The surface this binder covers on the target, a DUF2442 domain-containing protein from Gammaproteobacteria, combines aromatic side chains from helices, a short loop, a strand flanked by acidic residues, and the C-terminal tail. The binder is a 123-residue nanobody. All structures and binding effects here are computed, not measured.

Target: MPTPIKWRVNAVEVVGHLSLLVTFNDGTQGRVTIAPQWLTGVFADLQQPDMFKAVFVEHGAVTWENGLDLDPKSMYDAIAAHGHYNIV

Starting nanobody: QVQLVESGGGLVQAGGSLRLSCAASGRTSSIKTRAWFRQAPGKEREFVAAVLLGALLRYADSVKGRFTISRDNAKNTVFLQMNSLKPEDTAVYYCAASDDPDISVEAEDWDYWGQGTQVTVSS

Modelled complex:
């Protein structure tokens, strides 16, 4: 009987500028914020609100159509420990 | 001056799995991005996967859902878990690193390279 992997994402919601609310399989939930200094080059489009809002979950990870993902294990560990995750 | 050493390549049947490792040594404190590229015979080196600061990931469309890039807690070793392997995944796999926070799919934009490890997927 497979047990769902607790650190995989099952829901994501945009809650502000470069800010997400992420929910994991075990019900852990927390805010994730991305520092704008990292949104250059291939990541620059994420600073556009319409692009950022087009976020979804694929294969247990927060994903955008351009193939960019957030590492779910890193988010889970930070949120479980601190209640939030700032990608800086 | 950064040295990268790949390991974990080999021969595997289609549908099988392999896990590649890339150990980094030297002056690694400035490294922002780590990547895997691959080169099949007669083809250009192509992007497979990359990670920025252990948090922001990018995958080639052809491997998404089958391959997973990860980094250990010490951040000296990057892995590529390859599942559901196909004969078209046969290639020499190279790890790469850069101090640039941009994840480019162009091989010429990466500063440091390993020597490569062969992956062969038989049908």
């Amino acid at each position: 009987m497979p047990t769902p992997i607790k650190w995989r994402v099952n829901a994501v919601e945009v809650v502000g500028h470069l800010s997400l609310l992420v929910t994991f399989n075990d019900g852990t939930q927390g805010r994730v914020t991305i520092a704008p200094q990292w949104l250059t080059g291939v990541f620059a489009d994420l600073q556009q609100p319409d692009m950022f809002k087009a976020v979804f979950v694929e294969h247990g990870a927060v994903t955008w159509e351009n193939g960019l993902d957030l590492d779910p294990k890193s988010m889970y560990d930070a949120i479980a420990a601190h209640g939030h995750y700032n990608i800086v | 001056q950064v040295q990268l050493v790949e390991s974990g390549g080999g021969l595997v049947q289609a549908g099988g799995s392999l896990r590649l490792s890339c150990a980094a040594s030297g002056r690694t404190s400035s490294i922002k991005t780590r990547a895997w590229f691959r080169q099949a015979p007669g083809k250009e080196r192509e992007f497979v996967a990359a990670v920025l600061l252990g948090a922001l990931l990018r995958y080639a469309d052809s491997v998404k859902g089958r391959f997973t890039i990860s980094r250990d807690n010490a951040k000296n070793t990057v892995f590529l878990q390859m599942n559901s392997l196909k004969p078209e995944d046969t290639a020499v796999y190279y790890c790469a690193a850069s101090d640039d926070p941009d994840i480019s799919v162009e091989a010429e934009d990466w500063d440091y390279w390993g020597q490569g490890t062969q992956v062969t997927v038989s049908s």

Numbering runs sequentially along each chain, without an antibody scheme. At the start, CDR2 supplies most contacts: binder L52, L53 and L56 lie against target W38, F43 and I87, while the backbones of binder G54, A55 and L57 hydrogen-bond to target S74, D71 and D69. In CDR3, P101 meets target W38 and I103 meets target F43. Framework K64 forms salt bridges with target E58 and D69.

Mutations are always in the binder. Each mutant is built on and compared with the reference, the best design so far.

## Mutant 1: L52I/Y59R

Relative to the reference, L52I/Y59R is predicted to bind worse. L52 rests on target W38 and F43, while Y59 grazes target G67 and D69. The mutant has no reliable pose, and the effect of moving the leucine's branch cannot be separated from that of adding a charge.

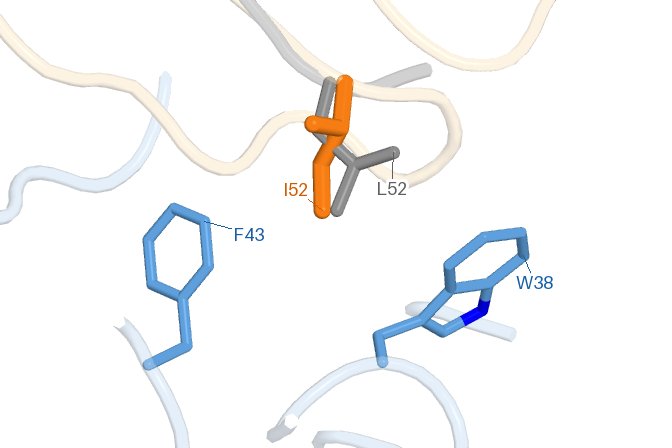
L52I beside target W38 and F43, with the old side chain gray, the new one orange and target residues blue. Here and below, any dashes link polar atoms that lie close in one sampled model; the text goes by what most predictions agree on, which may be fewer bonds.

## Mutant 2: D102Y

Under D102Y, predicted binding is worse. The CDR3 aspartate only brushes the target's T40–G41–V42 loop, and the tyrosine mutant cannot be placed with confidence. Such light contact does not explain the loss.

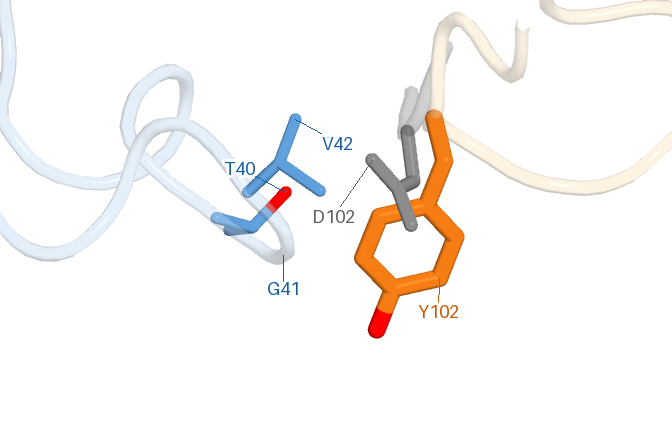
D102Y near target T40, G41 and V42.

## Mutant 3: L56S/D102R

The computed consequence of L56S/D102R is greatly weakened binding, with no dependable pose. Serine removes the hydrophobic bulk that lies against target F43 and I87, and arginine reverses the charge beside the target loop. Either could be responsible.

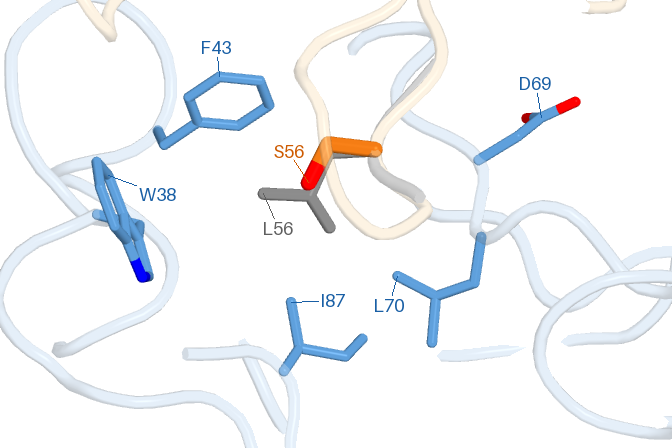
L56S laid onto the reference pose, with target W38, F43, D69, L70 and I87.

## Mutant 4: L57K

L57K presumably makes the binder inferior to the reference in predicted binding. L57 pairs its backbone with target D69 and lies against D69 and D71. Lysine looks like a natural partner for these aspartates, yet the mutant's placement is uncertain, so nearby opposite charge is apparently not enough.

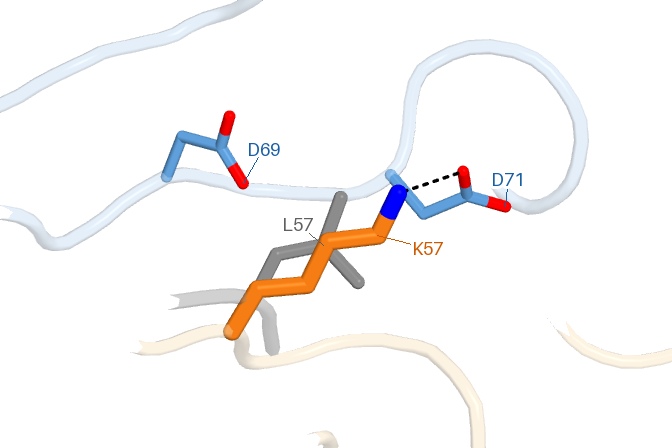
L57K beside target D69 and D71.

## Mutant 5: L52P

L52P is predicted to bind far worse than the reference, and no clear pose emerges. Proline lacks leucine's reach toward target W38 and F43, and its constrained backbone may also distort CDR2.

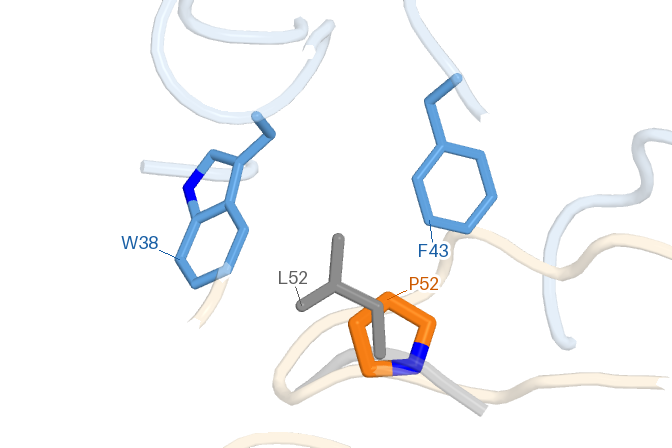
L52P against target W38 and F43.

## Mutant 6: L52A

With L52A, modelled binding is much worse, again without a trustworthy pose. Alanine shortens the side chain without proline's backbone constraint, which suggests that target W38 and F43 need leucine's hydrophobic volume here.

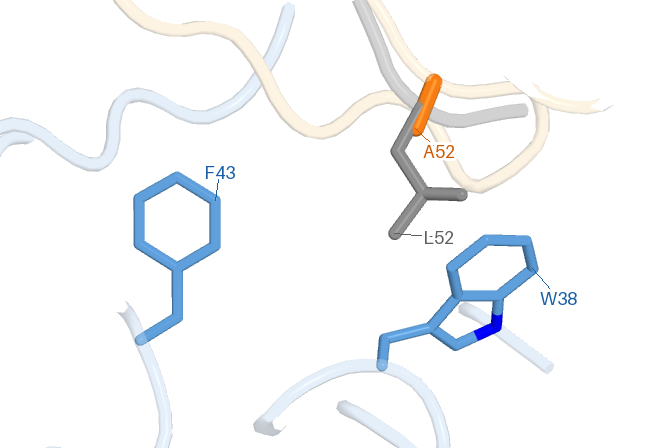
L52A facing target W38 and F43.

## Mutant 7: L57F

The expected consequence of L57F is sharply weakened binding. The complex is left undefined, so no new contacts can be read. A rigid ring may fit poorly over target D69 and D71, where leucine sits beside a backbone hydrogen bond.

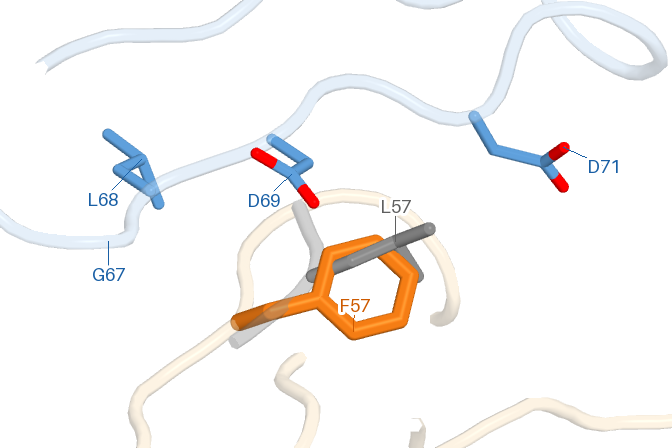
L57F alongside target G67, L68, D69 and D71.

## Mutant 8: A55V

In predicted binding, A55V makes the binder far superior to the reference. Alanine bonds to the target D71 backbone and touches I87. Valine keeps both and reaches target S74 and Y85, while binder K32 gains contact with target W38. The added methyl groups plausibly fill spare room between the target's helix and C-terminal strand. A55V is carried forward.

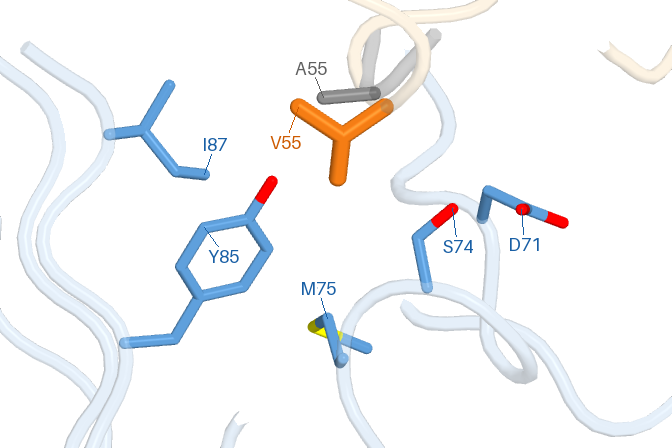
A55V among target D71, S74, M75, Y85 and I87.

## Mutant 9: L53R

Against the new reference, L53R is predicted to bind far worse. Leucine leans on target W38, whereas the arginine mutant has no well-defined pose. A long, charged side chain may cover the indole less well.

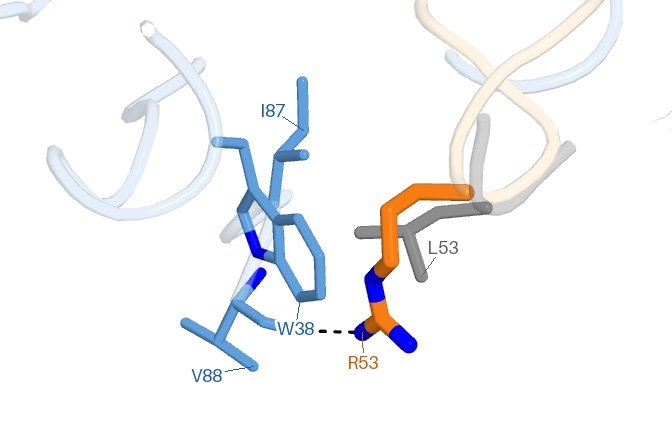
L53R near target W38, I87 and V88.

## Mutant 10: L53P

Under L53P, computed binding is much worse, and the placement is unreliable. Proline is nonpolar, but it probably gives up leucine's contact with target W38 while restricting the CDR2 backbone.

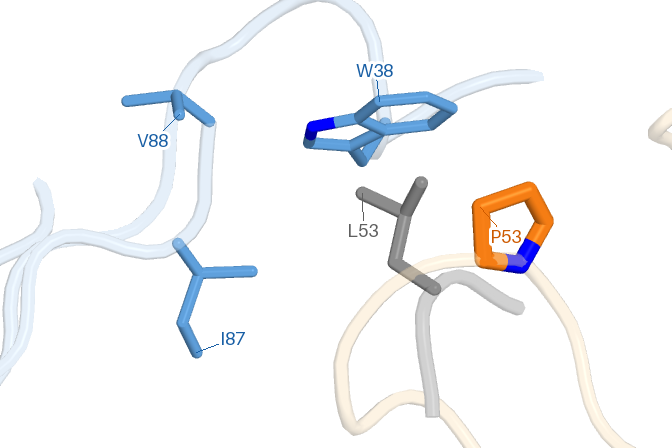
L53P near target W38, I87 and V88.

## Mutant 11: L57F

The predicted consequence of L57F, now alongside V55, is again greatly weakened binding. No credible pose replaces leucine's contacts with target D69 and D71. Better packing two residues away does not appear to make room for the ring.

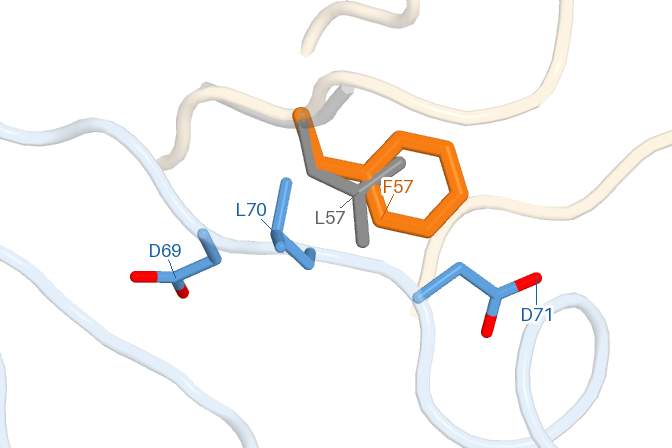
L57F beside target D69, L70 and D71.

## Mutant 12: K32Y/G54E

K32Y/G54E presumably makes the binder superior to the reference in modelled binding. In CDR1, tyrosine takes over lysine's contact with target W38. E54 keeps glycine's backbone hydrogen bond to target S74 and adds a hydrogen bond to Y85, and binder V55 now also lies against target D71. Either mutation could supply the gain, and both are carried forward.

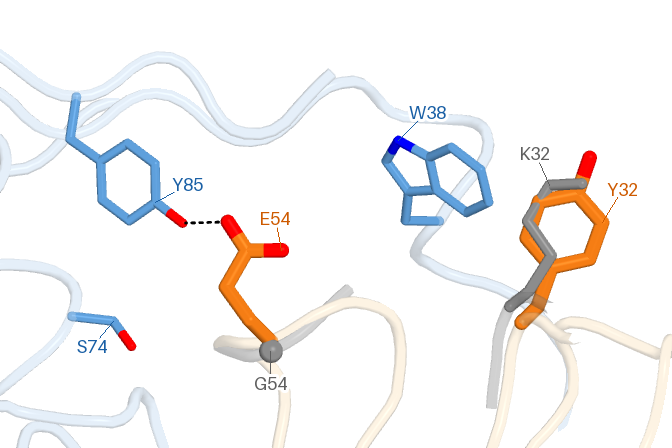
G54E and K32Y with target W38, S74 and Y85.

## Mutant 13: L53M

Compared with the reference, L53M is expected to bind far worse. Methionine still touches target W38, but binder Y32 loses its own contact with that ring. Hydrophobicity alone seems insufficient, and leucine's compact, branched shape may be what matters.

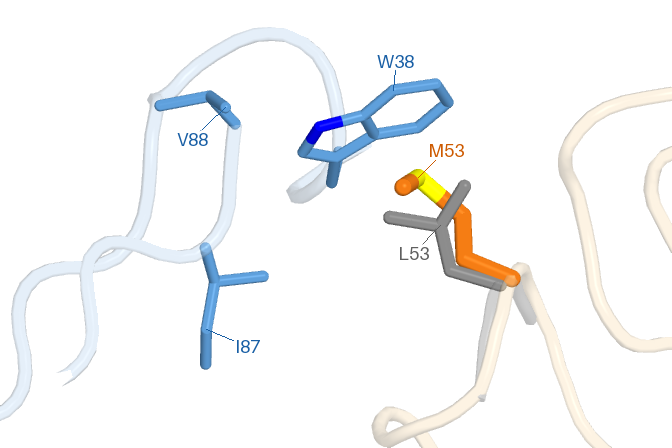
L53M with target W38, I87 and V88.

## Mutant 14: Y59W

Under Y59W, predicted binding is much worse. Tyrosine rests on target D69; tryptophan hydrogen-bonds to it and pairs backbones with target G67. The rest of CDR2 shifts: L52 and L56 gain target F43, L56 trades target L68 for L70, and V55 loses side-chain contact with target D71. The new bonds may come at the expense of overall fit.

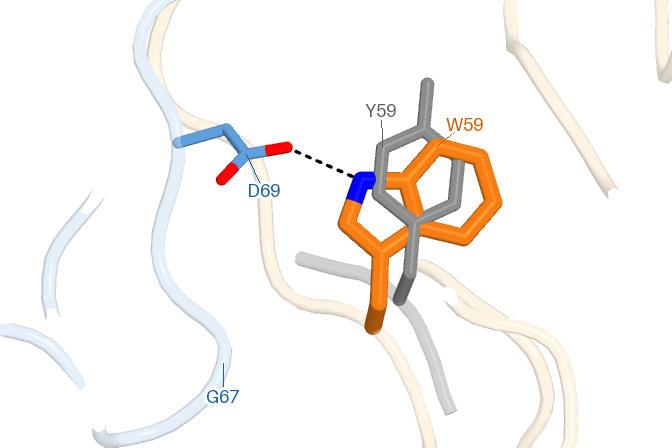
Y59W beside target G67 and D69.

## Mutant 15: L56W

The modelled consequence of L56W is severely weakened binding. Leucine here touches target W38, L68 and I87. Tryptophan leaves W38 but adds I34, F43, L46 and L70, and binder D102 bonds to the target V42 backbone. Meanwhile, binder L52 swaps target W38 for F43, and V55 stops resting on target D71 and S74. The large ring seems to enter the hydrophobic patch by displacing its neighbors.

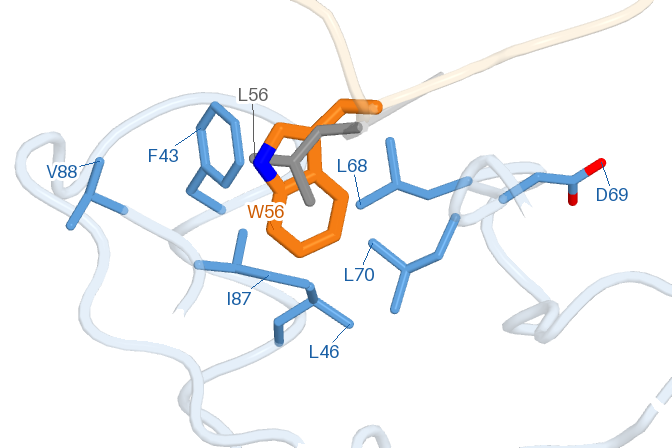
L56W among target F43, L46, L68, D69, L70, I87 and V88.

## Mutant 16: Y32V

Y32V presumably leaves the binder about on par with the reference in predicted binding. Tyrosine touches target W38, while valine makes no lasting target contact. That contact therefore looks dispensable, hinting that G54E provides the earlier gain, though it is never tested alone. The reference keeps Y32.

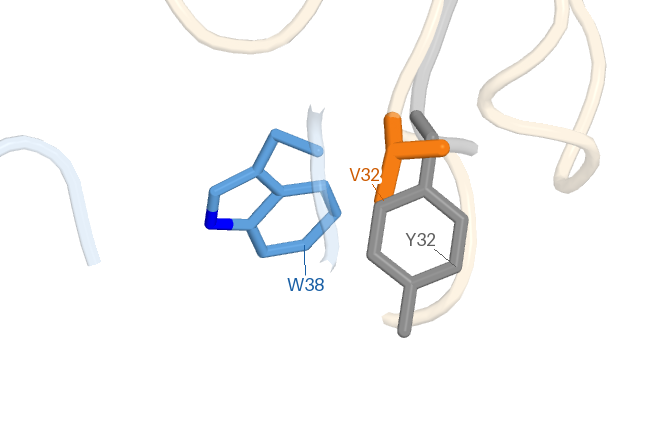
Y32V next to target W38.

## Mutant 17: L53R

On the current reference, L53R is once more expected to bind far worse. This time the pose is readable: arginine keeps contact with target W38 and hydrogen-bonds to the target V88 backbone, and binder P101 gains a backbone bond to target T40. These contacts do not explain the loss, which again points to a preference for leucine's shape.

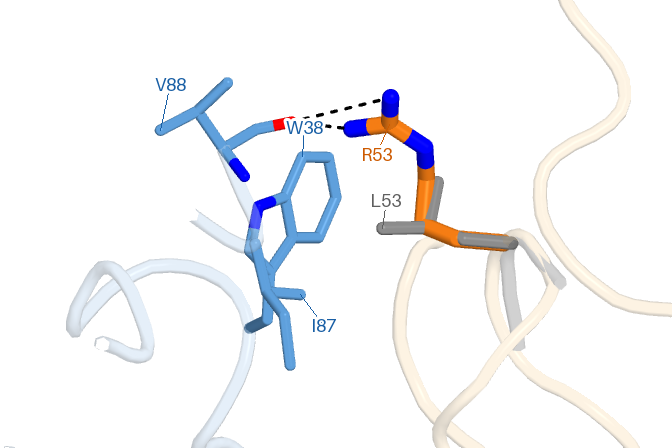
L53R with target W38, I87 and V88.

## Mutant 18: I103L

With I103L, computed binding is better. Both isomers lie against target F43, and binder P101 gains a backbone hydrogen bond to target T40. Moving the branch away from the backbone may let CDR3 settle closer. The same bond appears with L53R, so it does not guarantee a gain. I103L is carried forward.

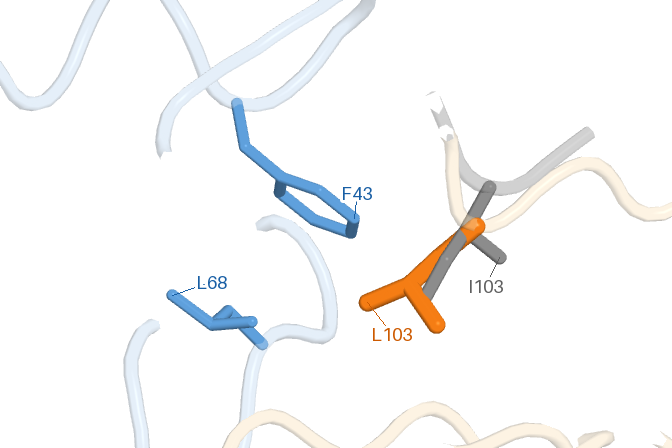
I103L beside target F43 and L68.

## Mutant 19: L53M/V55Y

The predicted consequence of L53M/V55Y is greatly weakened binding, with no convincing pose. V55 nestles among target L70, D71, S74, Y85 and I87, where tyrosine may be too large. However, L53M, next to target W38, is already strongly unfavorable alone, so tyrosine's share is unknown.

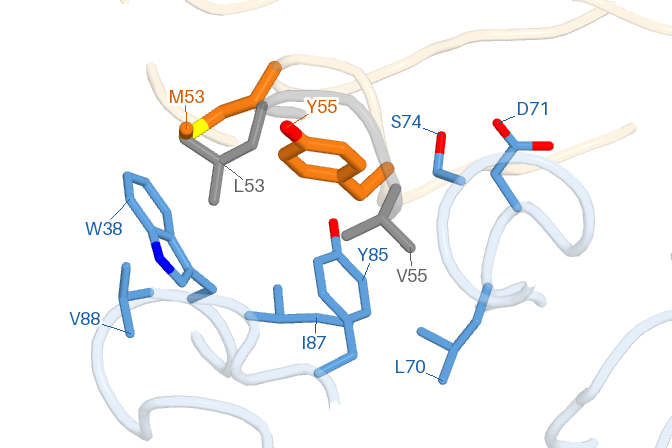
V55Y and L53M with target W38, L70, D71, S74, Y85, I87 and V88.

## What the target wants

The best design is mutant 18, carrying K32Y/G54E/A55V/I103L. It has a confidently modelled interface and is predicted to bind far better than the start.

Final nanobody: QVQLVESGGGLVQAGGSLRLSCAASGRTSSIYTRAWFRQAPGKEREFVAAVLLEVLLRYADSVKGRFTISRDNAKNTVFLQMNSLKPEDTAVYYCAASDDPDLSVEAEDWDYWGQGTQVTVSS

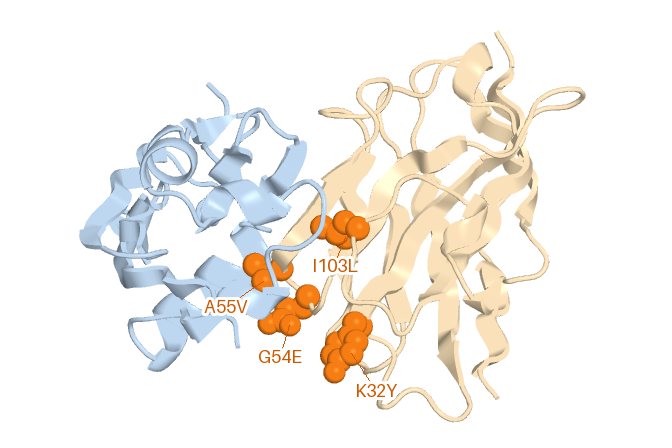
The final complex, with the target pale blue, the binder pale orange and side chains that differ from the start as orange spheres.

The predictions favor a CDR2 of medium-sized aliphatic side chains, anchored by backbone bonds to the target's D69–D71 stretch. Binder L52, L53 and L56 surround target W38, with L56 also reaching target L68, and L57 lies over target D69 and D71. Every mutant that replaces one of these leucines fares worse. Valine at binder position 55, beside target S74, Y85 and I87, gives the largest predicted gain.

Around this core, the predictions favor leucine at binder position 103 against target F43 and, less certainly, glutamate at 54 to hydrogen-bond with target Y85. Position 32 accepts tyrosine or valine. Binder R58 and P101, against target F43 and W38, and the K64 salt bridges are present in the final model but untested.

The predictions argue against proline at binder positions 52 and 53, alanine at 52, methionine or arginine at 53, lysine at 57, and larger aromatic side chains at 56, 57, 59 or 102. Extra contacts appear to help this interface only when the existing leucine packing and backbone pairing stay in place.